# A nanobody against a RecA-dependent nuclease

The target was the recombination enhancement RecA-dependent nuclease from Pseudomonadota, possibly a single domain of it.

Target sequence: MSKAARNHMDKVAQLPCVICLYKLGVETRPVHVHHDTVPADDFAVAALCPEHHQGSTGVHGLHRRAFKAMWRLTDTDLLAMTNRAIAEGR

Starting nanobody, numbered sequentially along the chain: QVQLVESGGGLVQAGGSLRLSCAASGFTSRIALMHWYRQAPGKEREWVAAIIVRDGSTHYADSVKGRFTISRDNAKNTVYLQMNSLKPEDTAVYYCNVLAVQRRGTLSAYWGQGTQVTVSA

The predicted pose of the binder on its target:
Amino acid sequence: MSKAARNHMDKVAQLPCVICLYKLGVETRPVHVHHDTVPADDFAVAALCPEHHQGSTGVHGLHRRAFKAMWRLTDTDLLAMTNRAIAEGR
Amino acid sequence: QVQLVESGGGLVQAGGSLRLSCAASGFTSRIALMHWYRQAPGKEREWVAAIIVRDGSTHYADSVKGRFTISRDNAKNTVYLQMNSLKPEDTAVYYCNVLAVQRRGTLSAYWGQGTQVTVSA
């Protein structure tokens, strides 16, 4: 893992959960750094709280179709939300 | 003490309607998201519907869209599930689930004990 990738992942780890922030309007921490692509890319990561990472409505807790029906979010949307949070100084 | 109490379950014929209620009490934290889940015998628990507290938006699993309506009464801290055009496949224990934000900024999940819905042919 490059120094740039490590720095990026460390920055993402300090963000609030992007689902909580942009969908629920609340700031929750700490987050897991969720790898969003296959194969894994250390720059393609999203900040998700334990509930939205692995919980009953999370990216790993729901079947893919249910996650889309609940949140209407794609993997690309999660990356964009994470990049937006960085840009906004969150 | 946080409590979630579901009610309104029962036996109904196919094509009928039921209204479930989930009364939330004892919350000192901010409720952010309220859900209904269901579990039929021998099956995994399945998400049914959600309401987001901030904007009141509602979301439904494909299997219930157009037949079920989730709603909330802010004054009573109660969430409802209006179930119309019921099918035998809707037979399950229905659970209320609440996500609330704690003072320290963590999101916590709470579950009710469930209410049985049985739809006969």
């Amino acid at each position: 893992m490059s120094k740039a990738a490590r720095n990026h992942m460390d920055k993402v780890a300090q963000l609030p959960c992007v689902i909580c922030l942009y969908k629920l309007g609340v700031e929750t921490r700490p987050v897991h750094v969720h790898h969003d692509t296959v194969p894994a890319d250390d720059f393609a990561v999203a900040a998700l709280c334990p509930e939205h990472h692995q919980g009953s409505t999370g990216v790993h807790g729901l079947h893919r179709r249910a996650f889309k029906a609940m949140w209407r979010l794609t993997d690309t949307d999660l990356l964009a939300m994470t990049n937006r949070a960085i840009a906004e100084g969150r | 003490q946080v409590q979630l109490v579901e009610s309104g379950g029962g036996l109904v014929q196919a094509g009928g309607s039921l209204r479930l209620s989930c009364a939330a009490s004892g919350f000192t934290s901010r409720i952010a998201l309220m859900h209904w889940y269901r579990q039929a015998p021998g099956k995994e628990r399945e998400w049914v519907a959600a309401i987001i507290v901030r904007d009141g938006s509602t979301h439904y699993a494909d299997s219930v869209k157009g037949r079920f309506t989730i709603s909330r009464d802010n004054a009573k801290n109660t969430v409802y599930l209006q179930m119309n055009s019921l099918k035998p496949e809707d037979t399950a224990v229905y659970y209320c689930n609440v996500l609330a934000v704690q003072r320290r900024g963590t999101l916590s999940a709470y579950w009710g004990q469930g209410t049985q819905v049985t739809v006969s042919a």

Every structure and outcome here reflects a computer prediction of the interface, not a laboratory measurement.

## Trial 1: L107->V

With L107->V in CDR3, predicted binding was equivalent to that of the starting sequence, the initial working design. Leucine had rested against the target's E51. Valine kept that contact and added C49, while the binder's L99 also settled against E51. A shorter hydrophobic side chain apparently served equally well, and the mutation was not kept.

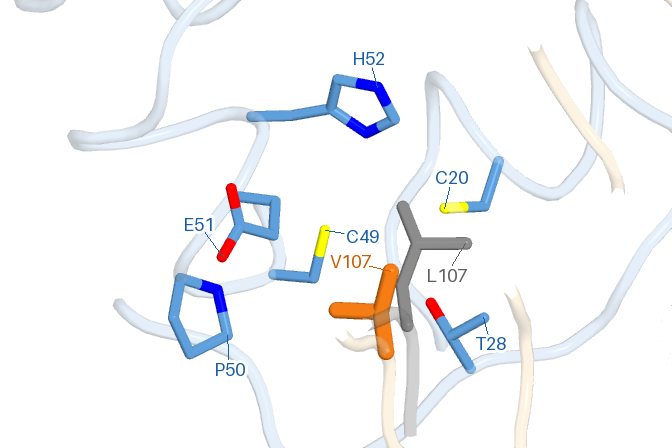
L107->V near the target's C49 and E51, with the old side chain in gray, the new one in orange and target residues in blue. Each close-up shows one of several predicted models, with close polar atoms joined by dashes; the text goes by what most predictions agree on, which may be fewer bonds.

## Trial 2: R54->G

Following R54->G in CDR2, the binder was predicted to bind more weakly. Arginine had lain against the target's L24 and G25 and hydrogen-bonded to the backbone of Y22. Glycine, having no side chain, made no lasting contact. Leaving this patch uncovered, perhaps along with a more flexible loop, probably explained the loss, and R54 stayed.

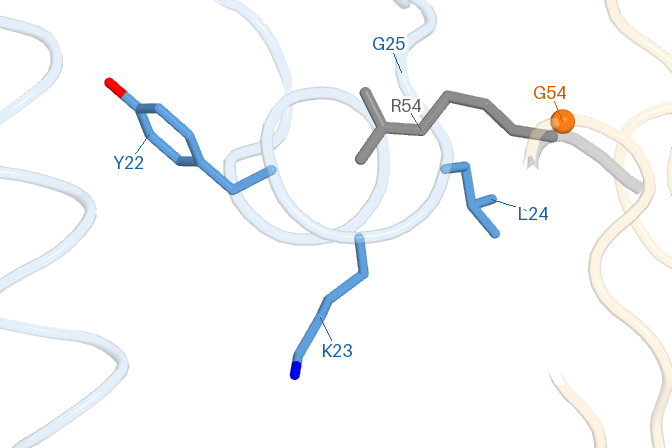
R54->G beside the target's Y22, L24 and G25.

## Trial 3: R54->L/L107->N/A109->F

Under R54->L/L107->N/A109->F, spanning CDR2 and CDR3, the computed affinity fell sharply. The variant could not be placed reliably on the target, so its contacts were unknown. The mutations removed the arginine that bonded to the target's Y22 backbone, made position 107 polar, and put a large ring where alanine had only grazed the target's E51. Any could have contributed, and all were discarded.

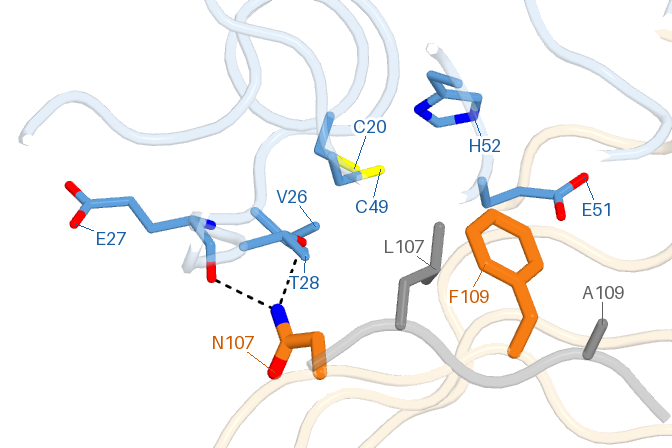
L107->N/A109->F near the target's T28, C49 and E51.

## Trial 4: L107->D

L107->D in CDR3, compared with the working design, produced much looser predicted binding. Aspartate gave up leucine's contact with the target's E51 and lay against T28 and C49 instead. New contacts from the binder's A32 to L24 and L99 to E51 did not compensate. Since valine had been tolerated, the likely problem was a carboxylate placed near the acidic E51, on a surface suited to hydrophobic packing. Leucine was retained.

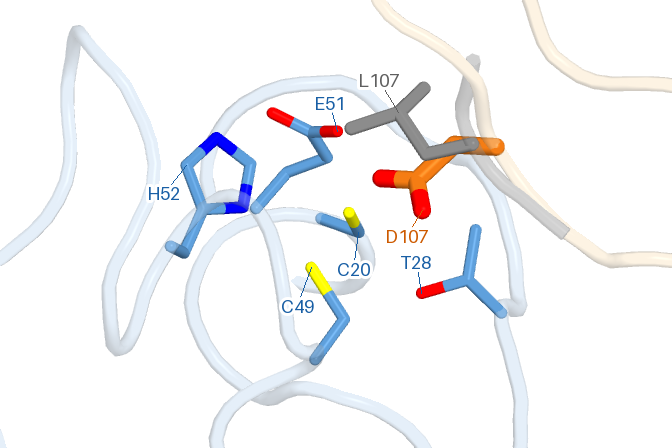
L107->D with the target's T28, C49 and E51.

## Trial 5: R30->Q

For R30->Q in CDR1, the prediction matched the working design. Both arginine and glutamine merely brushed the target's V26, so the positive charge seemed to contribute little. The hydrogen bond from the binder's R54 to the target's Y22 backbone also disappeared, at no evident cost. The mutation was not adopted.

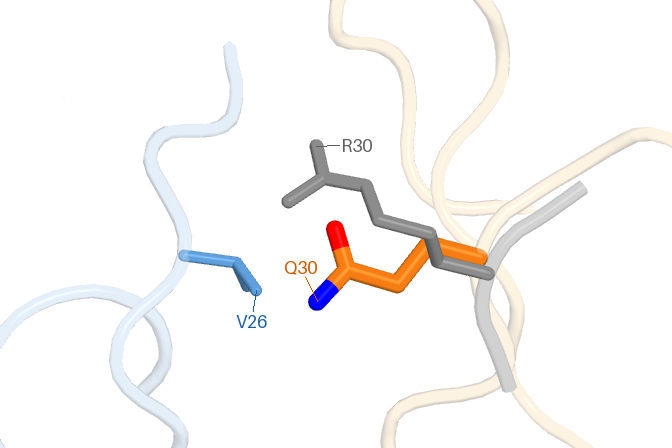
R30->Q beside the target's V26.

## Trial 6: T58->A

Following T58->A in CDR2, the binder was expected to bind about as strongly as before. Threonine had only skimmed the target's R72, and alanine made no persistent contact. The binder's R54 again lost its bond to Y22, suggesting that the cost of R54->G had come from more than that bond. The working design was unchanged.

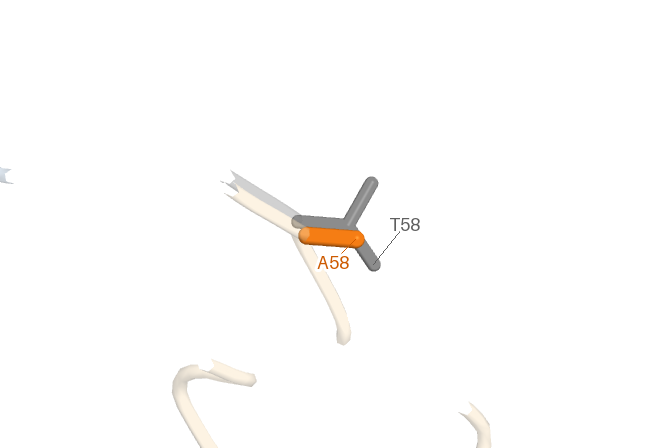
T58->A, with no target residue close enough to be drawn.

## Trial 7: A32->V

Under A32->V in CDR1, the modelled affinity rose. Alanine had scarcely reached the target's L24, whereas valine sat against V26 in the loop just beyond it. The extra methyl groups probably buried more of this nonpolar patch, with no polar group to strip of water. This variant became the working design.

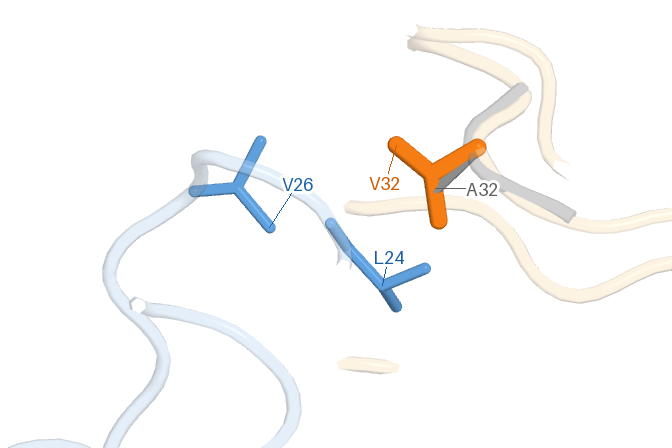
A32->V next to the target's L24 and V26.

## Trial 8: R30->H/L33->R/A109->V

R30->H/L33->R/A109->V, in CDR1 and CDR3, produced far looser predicted binding than the working design. In place of leucine, R33 still met the target's M70 and W71, adding L24 and a hydrogen bond to the M70 backbone. H30 lost the faint contact with V26, and V109 leaned on E51.

Elsewhere, the binder's W47 parted from the target's L62, A50 from M70, and R54 from the Y22 backbone. A long, charged side chain among hydrophobic residues may have unsettled the interface, although its effect was not isolated. The set was dropped.

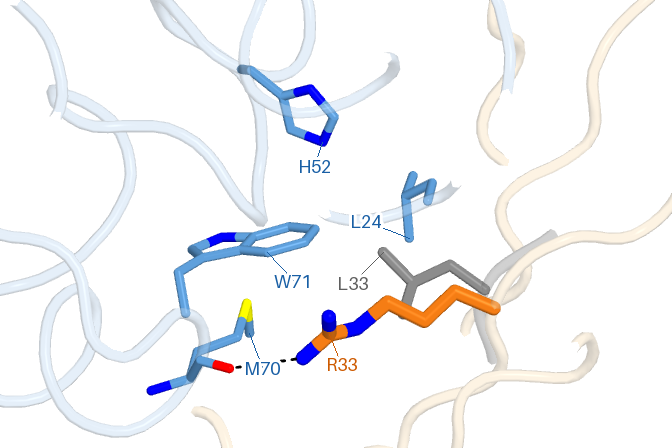
L33->R among the target's L24, M70 and W71.

## Trial 9: L99->E/R104->S

With L99->E/R104->S in CDR3, predicted binding improved on the working design. Leucine 99 had rested on the target's E51. Glutamate hydrogen-bonded to H52 and T57, despite bringing a like charge near E51. The binder's L33 gained contact with L24, and L107 with C20 and C49.

Position 104 had no consistent target contact in either form. The new bonds and packing may have outweighed the repulsion, but an indirect effect of serine could not be excluded. Both mutations were carried forward.

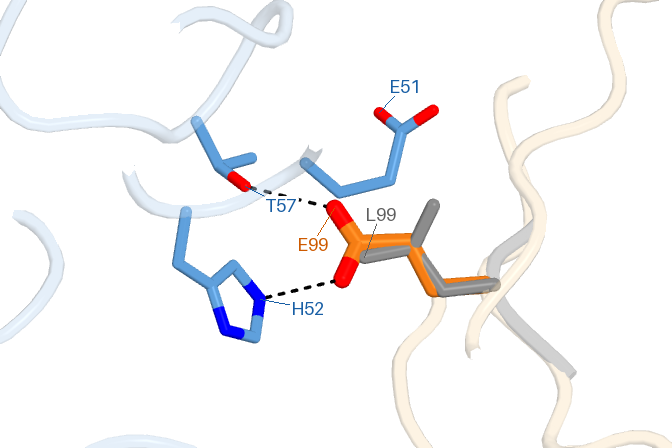
L99->E with the target's E51, H52 and T57.

## Trial 10: E99->Y

Following E99->Y in CDR3, the binder was predicted to bind much more weakly. Tyrosine traded glutamate's bonds to the target's H52 and T57 for bonds to E51 and S56, and pressed against E51 and T57. The binder's H59 also gained a bond to R72.

However, the binder's framework residue Y37 lost its packing and a hydrogen bond with the target's S56, and L33 left M70. The bulky ring probably made its own contacts by displacing more valuable ones. E99 remained.

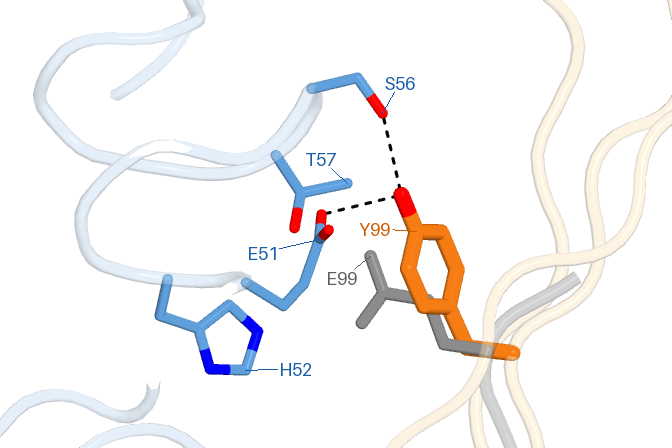
E99->Y near the target's E51, H52, S56 and T57.

## Trial 11: L33->V/E99->L

Under L33->V/E99->L, in CDR1 and CDR3, the computed affinity moved downward. The shorter V33 still reached the target's L24, but no longer M70 or W71. L99 lost glutamate's hydrogen bonds and only brushed E51, H52 and T57. The binder's Y37 also lost a bond to S56, and L107 drew away from C20 and H52. Either mutation could have loosened the fit, and neither was kept.

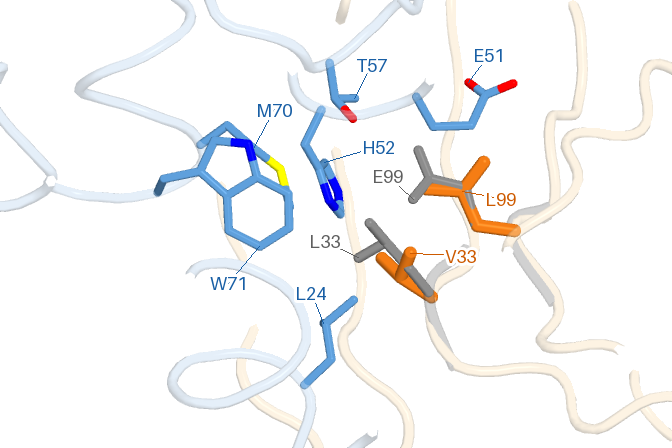
L33->V/E99->L with the target's L24, E51, H52, T57, M70 and W71.

## Trial 12: T106->Q

T106->Q in CDR3 produced predicted binding equivalent to that of the working design. Threonine and glutamine each made only glancing contact with the target's R29. Exchanging one neutral polar side chain for another at this apparently peripheral site changed little, and threonine stayed.

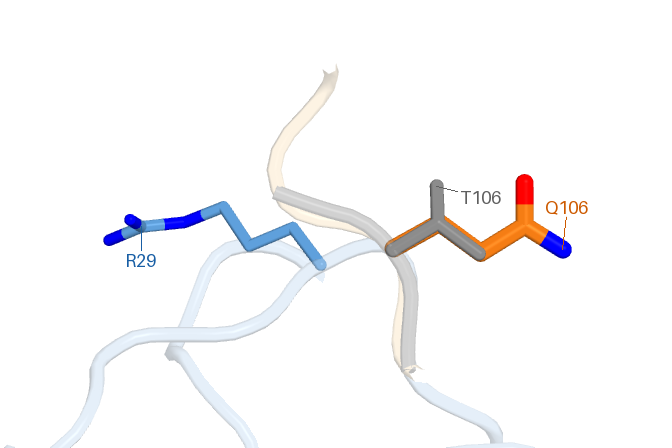
T106->Q beside the target's R29.

## Trial 13: H35->L/E99->I/L107->I

For H35->L/E99->I/L107->I, in CDR1 and CDR3, predicted binding was stronger than for the working design. L35 met the target's T57 and M70 as histidine had, but with a wholly nonpolar side chain. I99 gave up glutamate's hydrogen bonds and lay against E51 without charge repulsion. I107 kept C49 and E51 while releasing C20, T28 and H52.

The binder's V32 gained the target's L24, whereas L33 lost L24 and M70, and W47 lost L62. With so much contact given up, the gain may have come from burying less polar surface and easing repulsion. No mutation could be credited alone, and all three entered the working design.

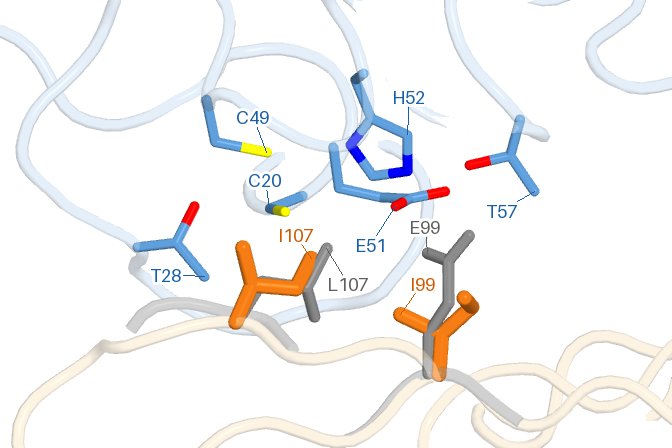
E99->I/L107->I near the target's C49, E51, H52 and T57.

## Trial 14: L33->R/H59->F/N97->D

Following L33->R/H59->F/N97->D, which touched every CDR, the binder was expected to bind far more weakly. No dependable bound structure emerged. Beforehand, L33 had rested on the target's W71, H59 had contacted M70 and bonded to R72, and N97 had bonded to S56.

Phenylalanine could not reproduce histidine's side-chain hydrogen bonding, and the other mutations brought charges into the interface. Arginine at position 33 had now accompanied two large losses, though never alone. The set was rejected.

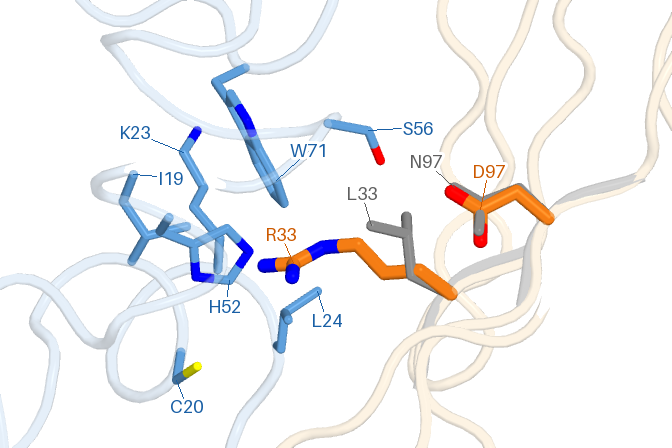
L33->R/N97->D, laid onto the earlier design's pose, near the target's L24, H52, S56 and W71.

## Trial 15: I99->T/V101->Y

Under I99->T/V101->Y in CDR3, the modelled affinity hardly moved. T99 lost isoleucine's contact with the target's E51. Y101 kept valine's contact with T28, added V26 and hydrogen-bonded to the E27 backbone.

The binder's R30 and V32 lost V26, and I52 shifted from L24 to W71, while H59 bonded to the M70 backbone and I107 reached C20. Gains and losses apparently balanced, and the working design stood.

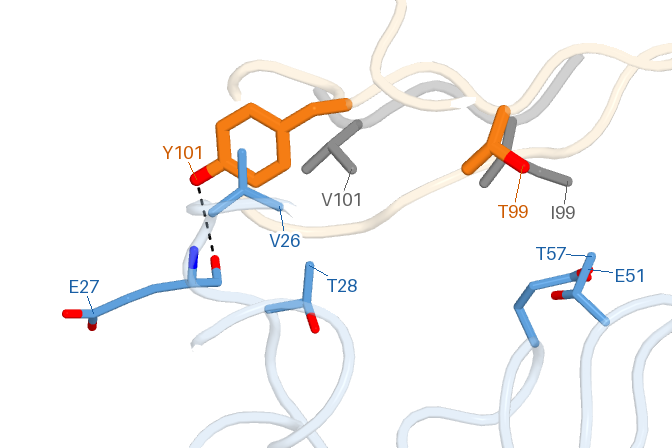
I99->T/V101->Y with the target's V26, E27, T28, E51 and T57.

## Trial 16: R30->L/I52->V/R54->H

R30->L/I52->V/R54->H, in CDR1 and CDR2, produced about the same predicted binding as the working design. L30 touched the target's V26 more lightly than arginine had, and V52 preserved contact with L24. H54 lost Y22 and G25 but, unlike glycine earlier, still covered L24, which may explain why it was tolerated. The binder's H59 gained a bond to the M70 backbone. These mutations were not adopted.

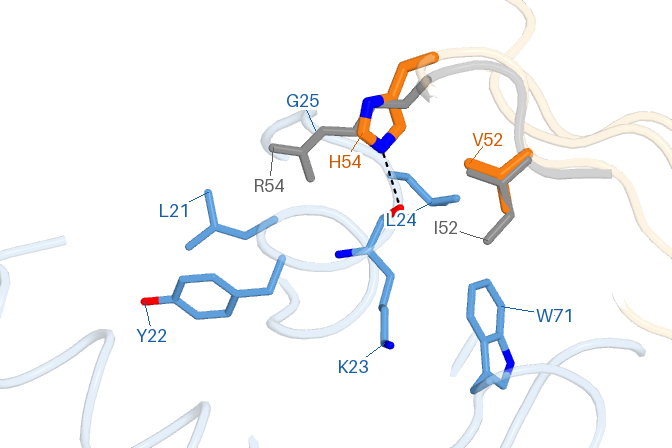
I52->V/R54->H beside the target's Y22, L24, G25 and W71.

## The resulting design

The best design came from trial 13 and differed from the start by A32->V/H35->L/L99->I/R104->S/L107->I. It was predicted to bind far more strongly than the starting nanobody, with a confidently modelled interface.

Final sequence: QVQLVESGGGLVQAGGSLRLSCAASGFTSRIVLMLWYRQAPGKEREWVAAIIVRDGSTHYADSVKGRFTISRDNAKNTVYLQMNSLKPEDTAVYYCNVIAVQRSGTISAYWGQGTQVTVSA

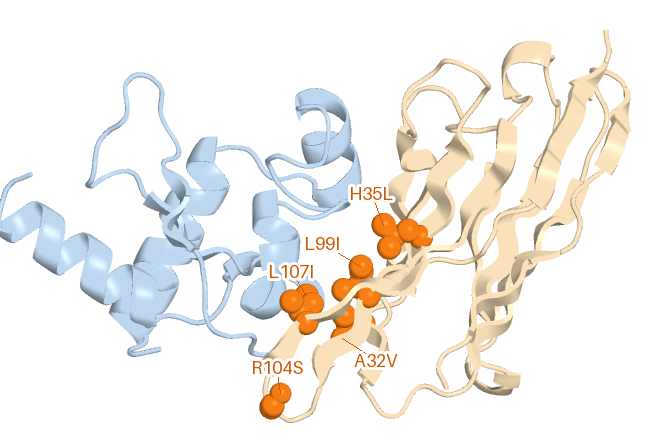
The final complex, with the target in pale blue, the binder in pale orange and side chains that differ from the start as orange spheres.

## What this target wants from a binder

The predictions favored moderately sized hydrophobic side chains over the target's nonpolar patches. The binder's V32, I52 and R54 covered the target's L24, with V32 also meeting V26, while L33, L35 and W47 lay along the helix bearing M70 and W71. Valine at position 32 was the only gain traced to a single mutation. Near the target's C49 and E51, position 107 suited leucine, valine or isoleucine. Position 99 accommodated isoleucine, glutamate or threonine, depending on accompanying mutations.

Polar contacts completed the modelled interface. The binder's Y37 and N97 bonded to the target's S56, which W111 also touched. H59 bonded to R72, D62 formed a salt bridge with R65, and G105 paired backbone to backbone with R29. Positions 30, 58 and 106 tolerated the substitutions made singly there.

The predictions argued against aspartate at 107, tyrosine at 99, glycine at 54 and, less certainly, arginine or valine at 33. Added contacts were no guarantee of stronger predicted binding when they came at the expense of those already made around the target's S56 and M70.